# A nanobody against a Nocardia DUF3263 protein

A glutamate on a helix sits at the center of this site, flanked by small hydrophobic residues, with a tryptophan and a tyrosine to one side. The target is a DUF3263 domain-containing protein from Nocardia, possibly a single domain of it, and the binder is a nanobody.

Target sequence: MNQMETELLEFAVAWAPYGGNDDEAFVRFGLSSVQFHARLLRLLHGPAAHVLTHATRAALHRQCSDRLRHVRYENDRPA

Starting nanobody: DVQLQASGGGSVQAGGSLRLSCVASQNISSFLLMGWYRQVPGSQRERVALIGSSLRLYAGSVEGRFTISRDNAKNSIYLQMNNLKPEDSAVYYCRADGVEAYWGQGTQVTVSS

This is the structural model for those sequences.
Amino acid sequence: MNQMETELLEFAVAWAPYGGNDDEAFVRFGLSSVQFHARLLRLLHGPAAHVLTHATRAALHRQCSDRLRHVRYENDRPA
Amino acid sequence: DVQLQASGGGSVQAGGSLRLSCVASQNISSFLLMGWYRQVPGSQRERVALIGSSLRLYAGSVEGRFTISRDNAKNSIYLQMNNLKPEDSAVYYCRADGVEAYWGQGTQVTVSS
């Protein structure tokens, strides 16, 4: 897992009990909610997710699903 | 399997300092995040500080006064608490997030006026 992936995953896990923190994600990474959760979802489907508990992975999947479900097409662009 | 031993609590007067330590029974580099939480009777446990390889977060009420640090060689994290206030009085718990979440036993911090 590279440094950028580690930073994103640590942040996601830190805020998962609170349902995420989109404002702080923007401050720290310069990513919109859509951009952040698209990247997080790719990490959850890859080997980096093996460091997470089953419960944390499930919670983050739900968080990503919630955030990405409400996105209009012009804002749903791959990173 | 993973044991976390918190220590360093005690009684101090307002404005004083304490340093908490948490020693893990295994290599702490295997945990994604570690941190300190505190609880007063009748309230939920609240997050005080988190540390990862690149992340440090603090509760707003302690920012600028508390510093979390990590020493991988000693399998330990620390919480340096400066300018302590009576509202900082609580039982402090360390936590590690790996494959499972692990909690240490608490250490009491009491700050008198």

All structures and binding changes here are computed, with each outcome reflecting how a structure prediction model rates the interface. Numbering runs sequentially along each chain and follows no antibody scheme.

At the start, the binder's CDR2 residues Ser53, Ser54 and Leu55 hydrogen-bond to target Glu10, while CDR1 residues Leu32 and Leu33 rest against the same helix. Each variant is compared with the parent sequence, the best design up to that point. Mutations are always in the binder.

## 1. Leu55 to Arg

Changing Leu55 to Arg in CDR2 is predicted to weaken binding greatly. The leucine packs against target Glu10 and hydrogen-bonds to it through the backbone. Arginine might seem a natural partner for a glutamate, but the model cannot place this variant reliably, suggesting that nonpolar packing matters more here than opposite charge.

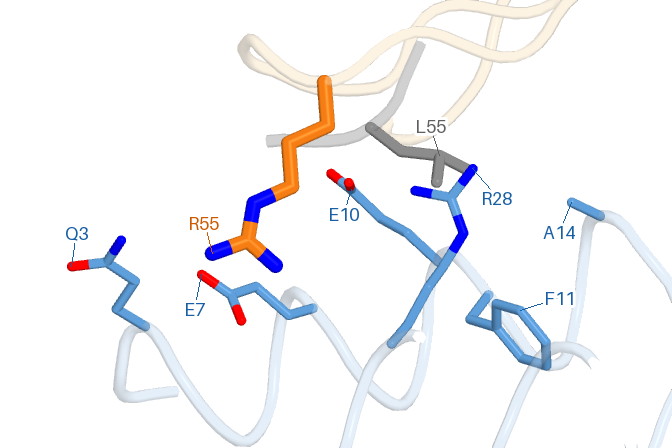
Leu55 to Arg, laid onto the parent's pose near target Glu10, Ala14 and Arg28, with the old side chain gray, the new one orange and target residues blue. The close-ups each come from a single predicted structure, whose polar contacts are dashed; the description keeps to bonds found in a majority of the models.

## 2. Leu32 to Asn

With Leu32 changed to Asn in CDR1, the modelled interface deteriorates sharply. Leucine lies against target Glu10 and Val13, whereas the variant has no dependable docking position. A polar amide is probably a poor cover for the valine.

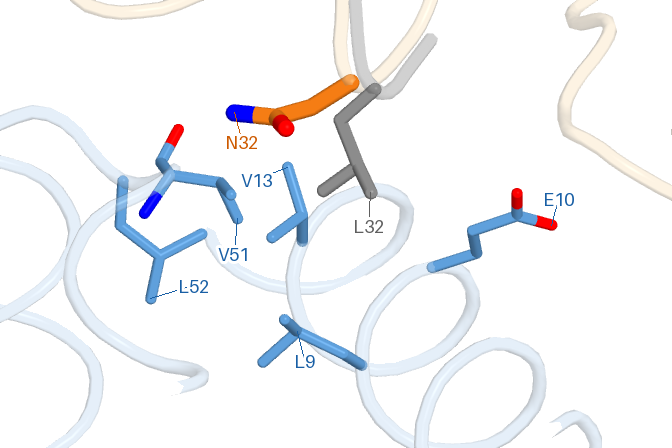
Leu32 to Asn, superimposed on the parent's pose beside target Leu9, Glu10 and Val13.

## 3. Leu32 to Gly, Ser53 to Gly and Gly98 to Phe

The combination of Leu32 to Gly, Ser53 to Gly and Gly98 to Phe scores far below the parent sequence. It removes side chains that meet target Glu10 and Val13, and adds bulk where CDR3 grazes target Val51 and Thr53. No convincing complex emerges, and the mutations' separate effects are unknown.

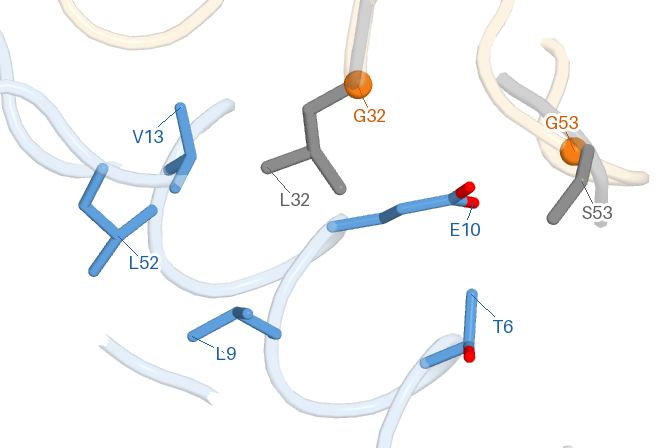
Leu32 to Gly and Ser53 to Gly, laid onto the parent's pose near target Thr6, Glu10 and Val13.

## 4. Ser54 to Thr

Ser54 to Thr in CDR2 is favored by the calculation. Threonine preserves serine's packing on target Glu7 and its hydrogen bonds to Glu10, and a backbone hydrogen bond to target Arg28 appears. The added methyl may help settle the loop. This mutation is carried forward.

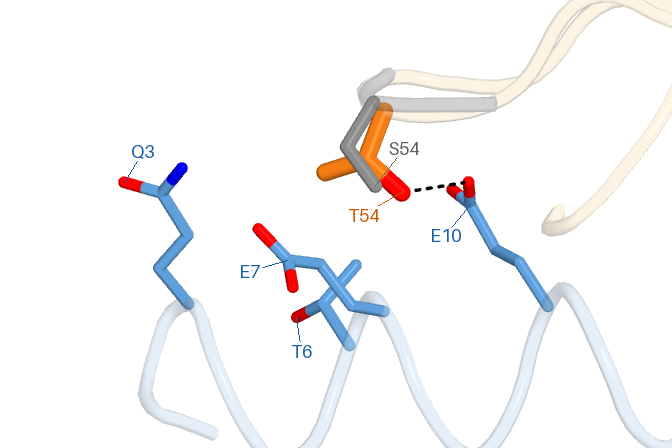
Ser54 to Thr, with target Gln3, Thr6, Glu7 and Glu10.

## 5. Gly52 to Glu

Replacing Gly52 with Glu in CDR2 gives what is expected to be a much weaker binder. Glycine only brushes target Glu10, and the variant cannot be docked with confidence. Crowding and repulsion between the carboxylates are both plausible causes.

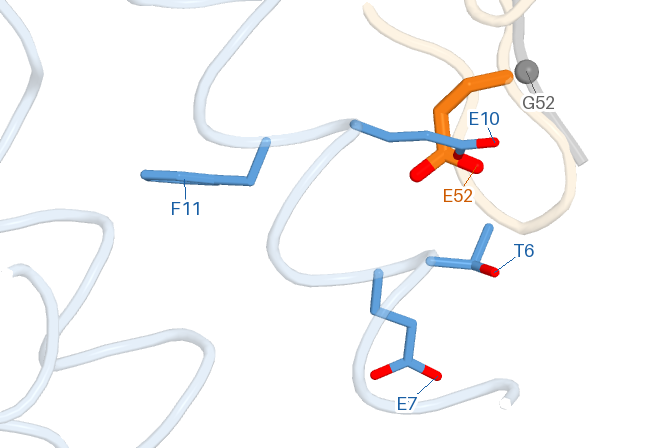
Gly52 to Glu, superimposed on the parent's pose near target Glu7, Glu10 and Phe11.

## 6. Leu33 to Ile

Leu33 to Ile in CDR1 scores below the parent sequence. Either side chain packs on target Glu10, Val13 and Ala14, so the contacts do not explain the drop. Branching closer to the backbone may fit the helix less well.

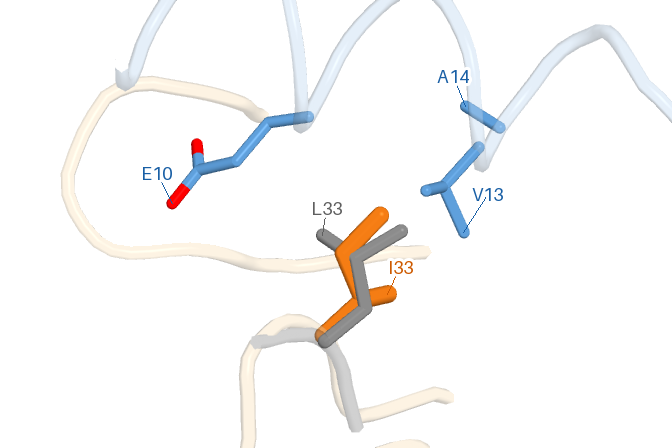
Leu33 to Ile, with target Glu10, Val13 and Ala14.

## 7. Leu55 to Lys

The calculation strongly disfavors Leu55 to Lys. Leucine's packing and backbone bond to target Glu10 give way to an uncertain pose, as with arginine. A positive charge here may be hard to bury, or may be repelled by nearby target Arg28.

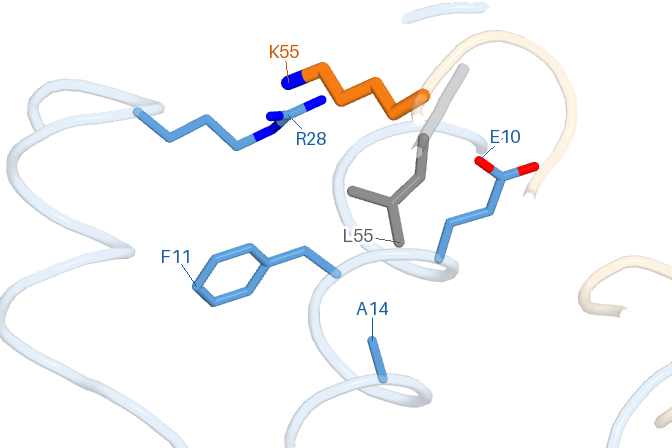
Leu55 to Lys, laid onto the parent's pose near target Glu10, Ala14 and Arg28.

## 8. Leu32 to Trp

Leu32 to Trp is predicted to bind far more weakly. The ring still meets target Glu10 and Val13, but trades the parent's contact with Leu9 for Leu52. Binder Arg47 also gains packing on target Trp15. Alongside the asparagine result, this suggests that position 32 needs leucine's size as well as its hydrophobicity.

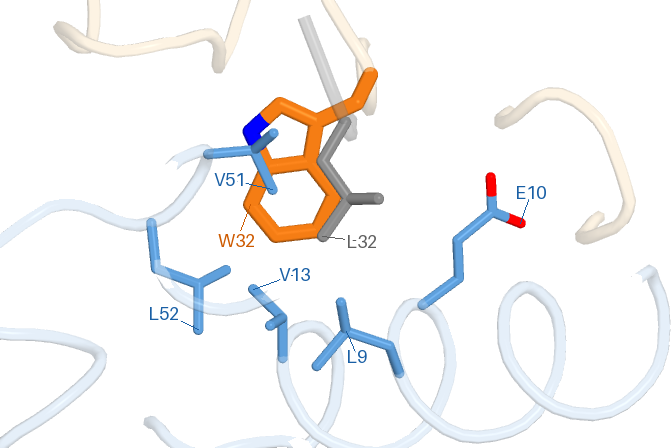
Leu32 to Trp, with target Leu9, Glu10, Val13 and Leu52.

## 9. Val99 to Ala

When Val99 becomes Ala in CDR3, the modelled interface improves. Valine only skims target Thr53, whereas alanine forms a backbone-to-backbone hydrogen bond with target Val51, and binder Gly98 forms one with target Thr53. The smaller side chain probably lets the main chains approach. Ala99 joins the parent sequence.

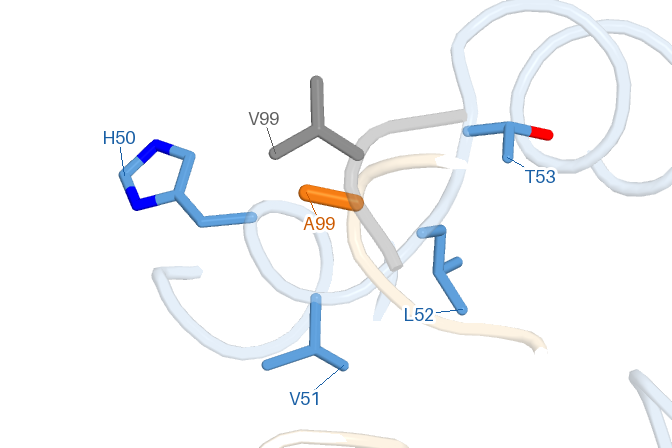
Val99 to Ala, with target His50, Val51, Leu52 and Thr53.

## 10. Leu57 to Ile

Leu57 to Ile in CDR2 is expected to be a weaker binder. Both isomers lie against target Trp15, leaving no clear explanation in the contacts. Leucine's shape may simply suit the ring better.

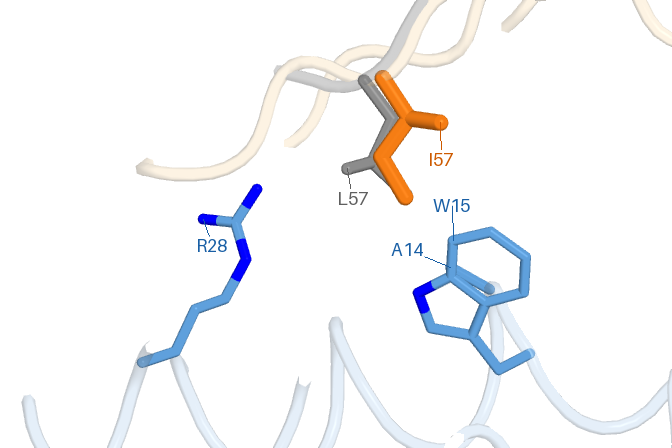
Leu57 to Ile, with target Ala14, Trp15 and Arg28.

## 11. Leu50 to Pro

Leu50 to Pro in CDR2 falls far below the parent sequence in the calculation. Packing on target Ala14 dwindles to a light touch. Binder Thr54 also loses its hydrogen bonds to Glu10, and Gly98 its bond to target Thr53. Such scattered losses suggest that proline distorts the backbone or shifts the whole binder.

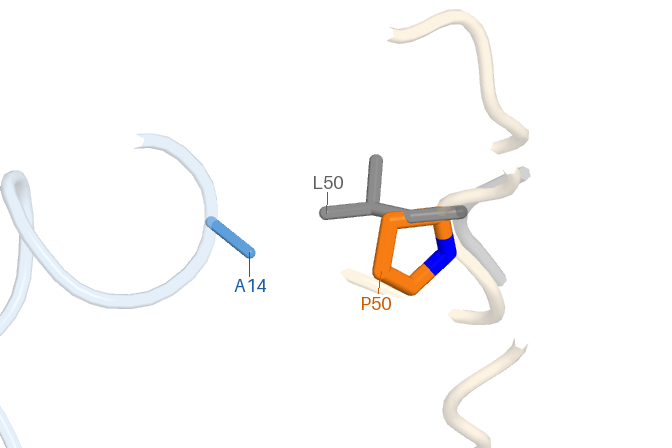
Leu50 to Pro, with target Ala14.

## 12. Leu32 to Tyr, Ser53 to Arg and Gly98 to Ser

Together, Leu32 to Tyr, Ser53 to Arg and Gly98 to Ser are heavily disfavored by the calculation. In the parent, these positions respectively cover target Leu9, Glu10 and Val13, bond to Glu10, and bond to target Thr53. The variant has no trustworthy pose. A ring at 32 is suspect, given tryptophan's result, but is not tested alone here.

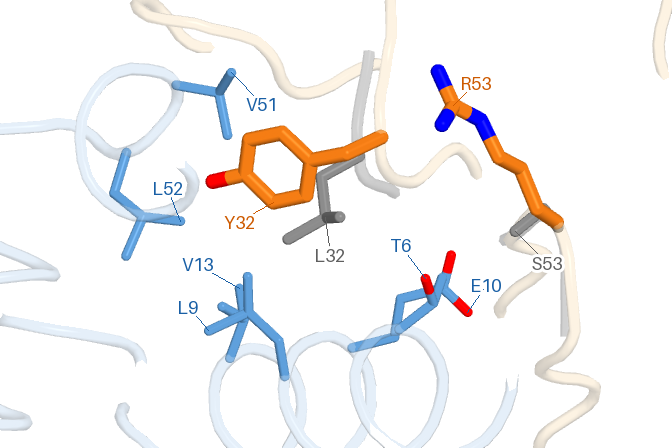
Leu32 to Tyr and Ser53 to Arg, with target Thr6, Leu9, Glu10 and Val13.

## 13. Asp97 to Leu

Asp97 to Leu in CDR3 is predicted to bind more tightly. Aspartate makes no steady target contact, while leucine just reaches target Val13, and binder Arg47 gains packing on Trp15. With so little direct contact, the benefit may come from removing a charge beside a hydrophobic patch. Leu97 is kept.

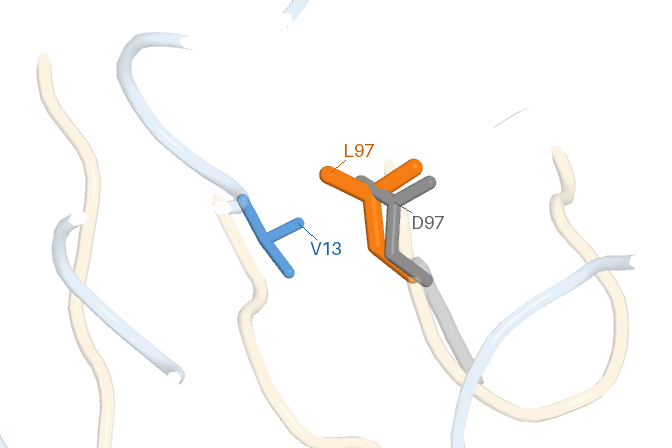
Asp97 to Leu, with target Val13.

## 14. Leu50 to Phe

With Leu50 changed to Phe, the nanobody is expected to be a far weaker binder. Leucine sits against target Ala14, but the model finds no secure placement for the variant. The ring may be too bulky, and the proline result also points to a need for a close fit.

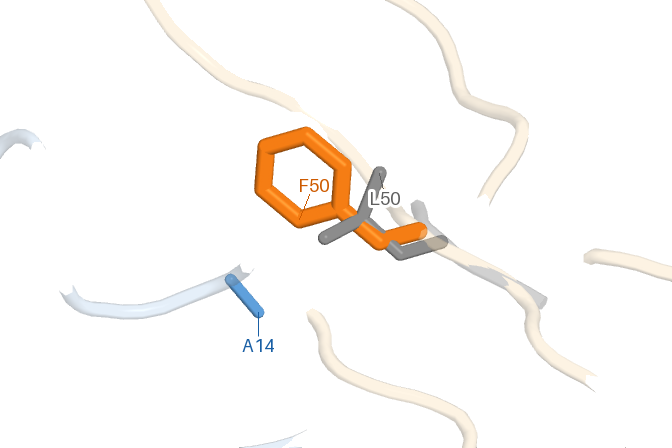
Leu50 to Phe, with target Ala14.

## 15. Glu100 to Ala

Glu100 to Ala in CDR3 makes the modelled interface deteriorate markedly. Both residues merely graze target Thr53, although binder Arg47 loses its packing on Trp15. These contacts hardly account for so large a drop, and the glutamate may support the loop's shape.

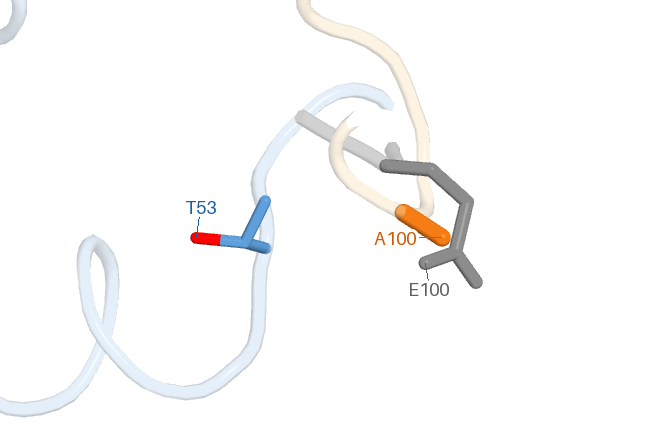
Glu100 to Ala, with target Thr53.

## 16. Ser53 to Arg, Thr54 to Tyr and Ala101 to Thr

The variant with Ser53 to Arg, Thr54 to Tyr and Ala101 to Thr scores above the parent sequence. Positions 53 and 54 give up their side-chain hydrogen bonds to target Glu10 but retain the backbone ones. Tyrosine extends the packing from target Glu7 to Gln3 and Thr6, while position 101 still only brushes target Thr53. The broader packing may help, though no mutation can be credited individually. All three are carried forward.

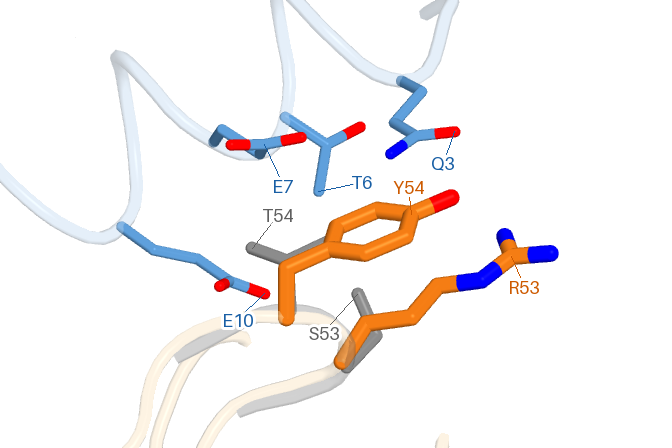
Thr54 to Tyr and Ser53 to Arg, with target Gln3, Thr6, Glu7 and Glu10.

## 17. Leu33 to Val, Arg53 to Tyr and Leu55 to Met

Combining Leu33 to Val, Arg53 to Tyr and Leu55 to Met is predicted to weaken binding substantially. Valine no longer reaches target Ala14, which methionine now touches, and the backbone bonds from 53 and 55 to Glu10 persist. Binder Leu32 loses target Val13, and Ala99 loses its bond to target Val51. The binder may be seated differently, but the cause cannot be assigned to one mutation.

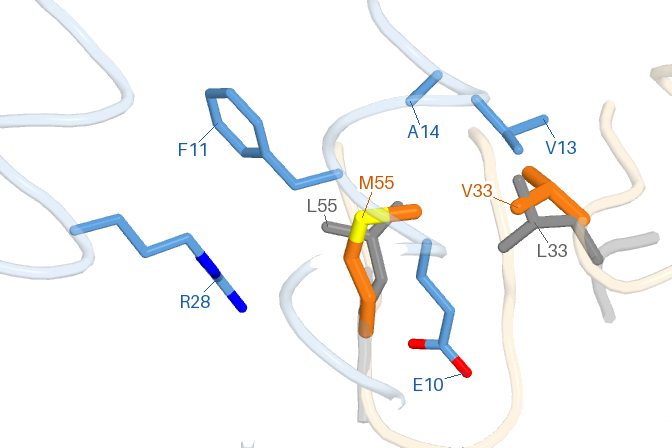
Leu55 to Met and Leu33 to Val, with target Glu10, Val13, Ala14 and Arg28.

## The resulting design and what the target wants

The best design is variant 16, which carries Arg53, Tyr54, Leu97, Ala99 and Thr101. It has a confidently modelled interface and is predicted to bind far more tightly than the starting nanobody.

Final nanobody: DVQLQASGGGSVQAGGSLRLSCVASQNISSFLLMGWYRQVPGSQRERVALIGRYLRLYAGSVEGRFTISRDNAKNSIYLQMNNLKPEDSAVYYCRALGAETYWGQGTQVTVSS

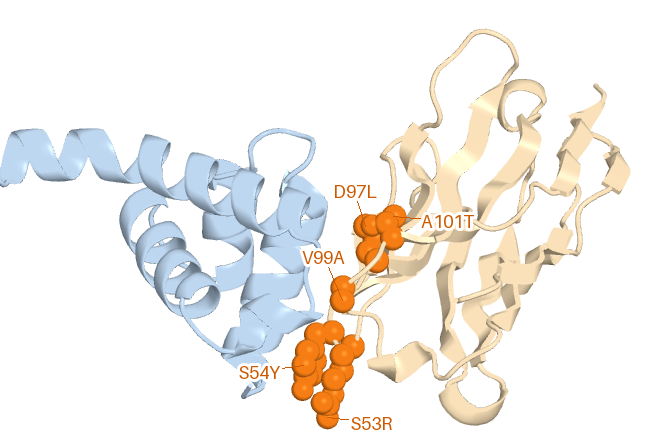
The whole final complex, with the target pale blue, the binder pale orange and side chains that differ from the start as orange spheres.

The predictions favor a CDR2 backbone that hydrogen-bonds to target Glu10 through binder positions 53 to 55. Hydroxyl bonds from 53 and 54 appear dispensable, at least when Arg53 accompanies a Tyr54 lying along the helix. Around this anchor, the model prefers leucines: 32 and 33 over target Val13, 50 on Ala14, 55 on Glu10 and 57 on Trp15. Framework Arg47, never varied, bonds to the backbone of target Ala14 and packs on Trp15 and Tyr18.

In CDR3, the calculation favors a small residue at 99, with Gly98 and Ala99 pairing with the backbone of target Thr53 and Val51. It also prefers leucine to aspartate at 97, and glutamate to alanine at 100. The changes it argues against are a positive charge at 55, glutamate in place of Gly52, a polar or bulky residue at 32, proline or phenylalanine at 50, and even isoleucine at 33 or 57.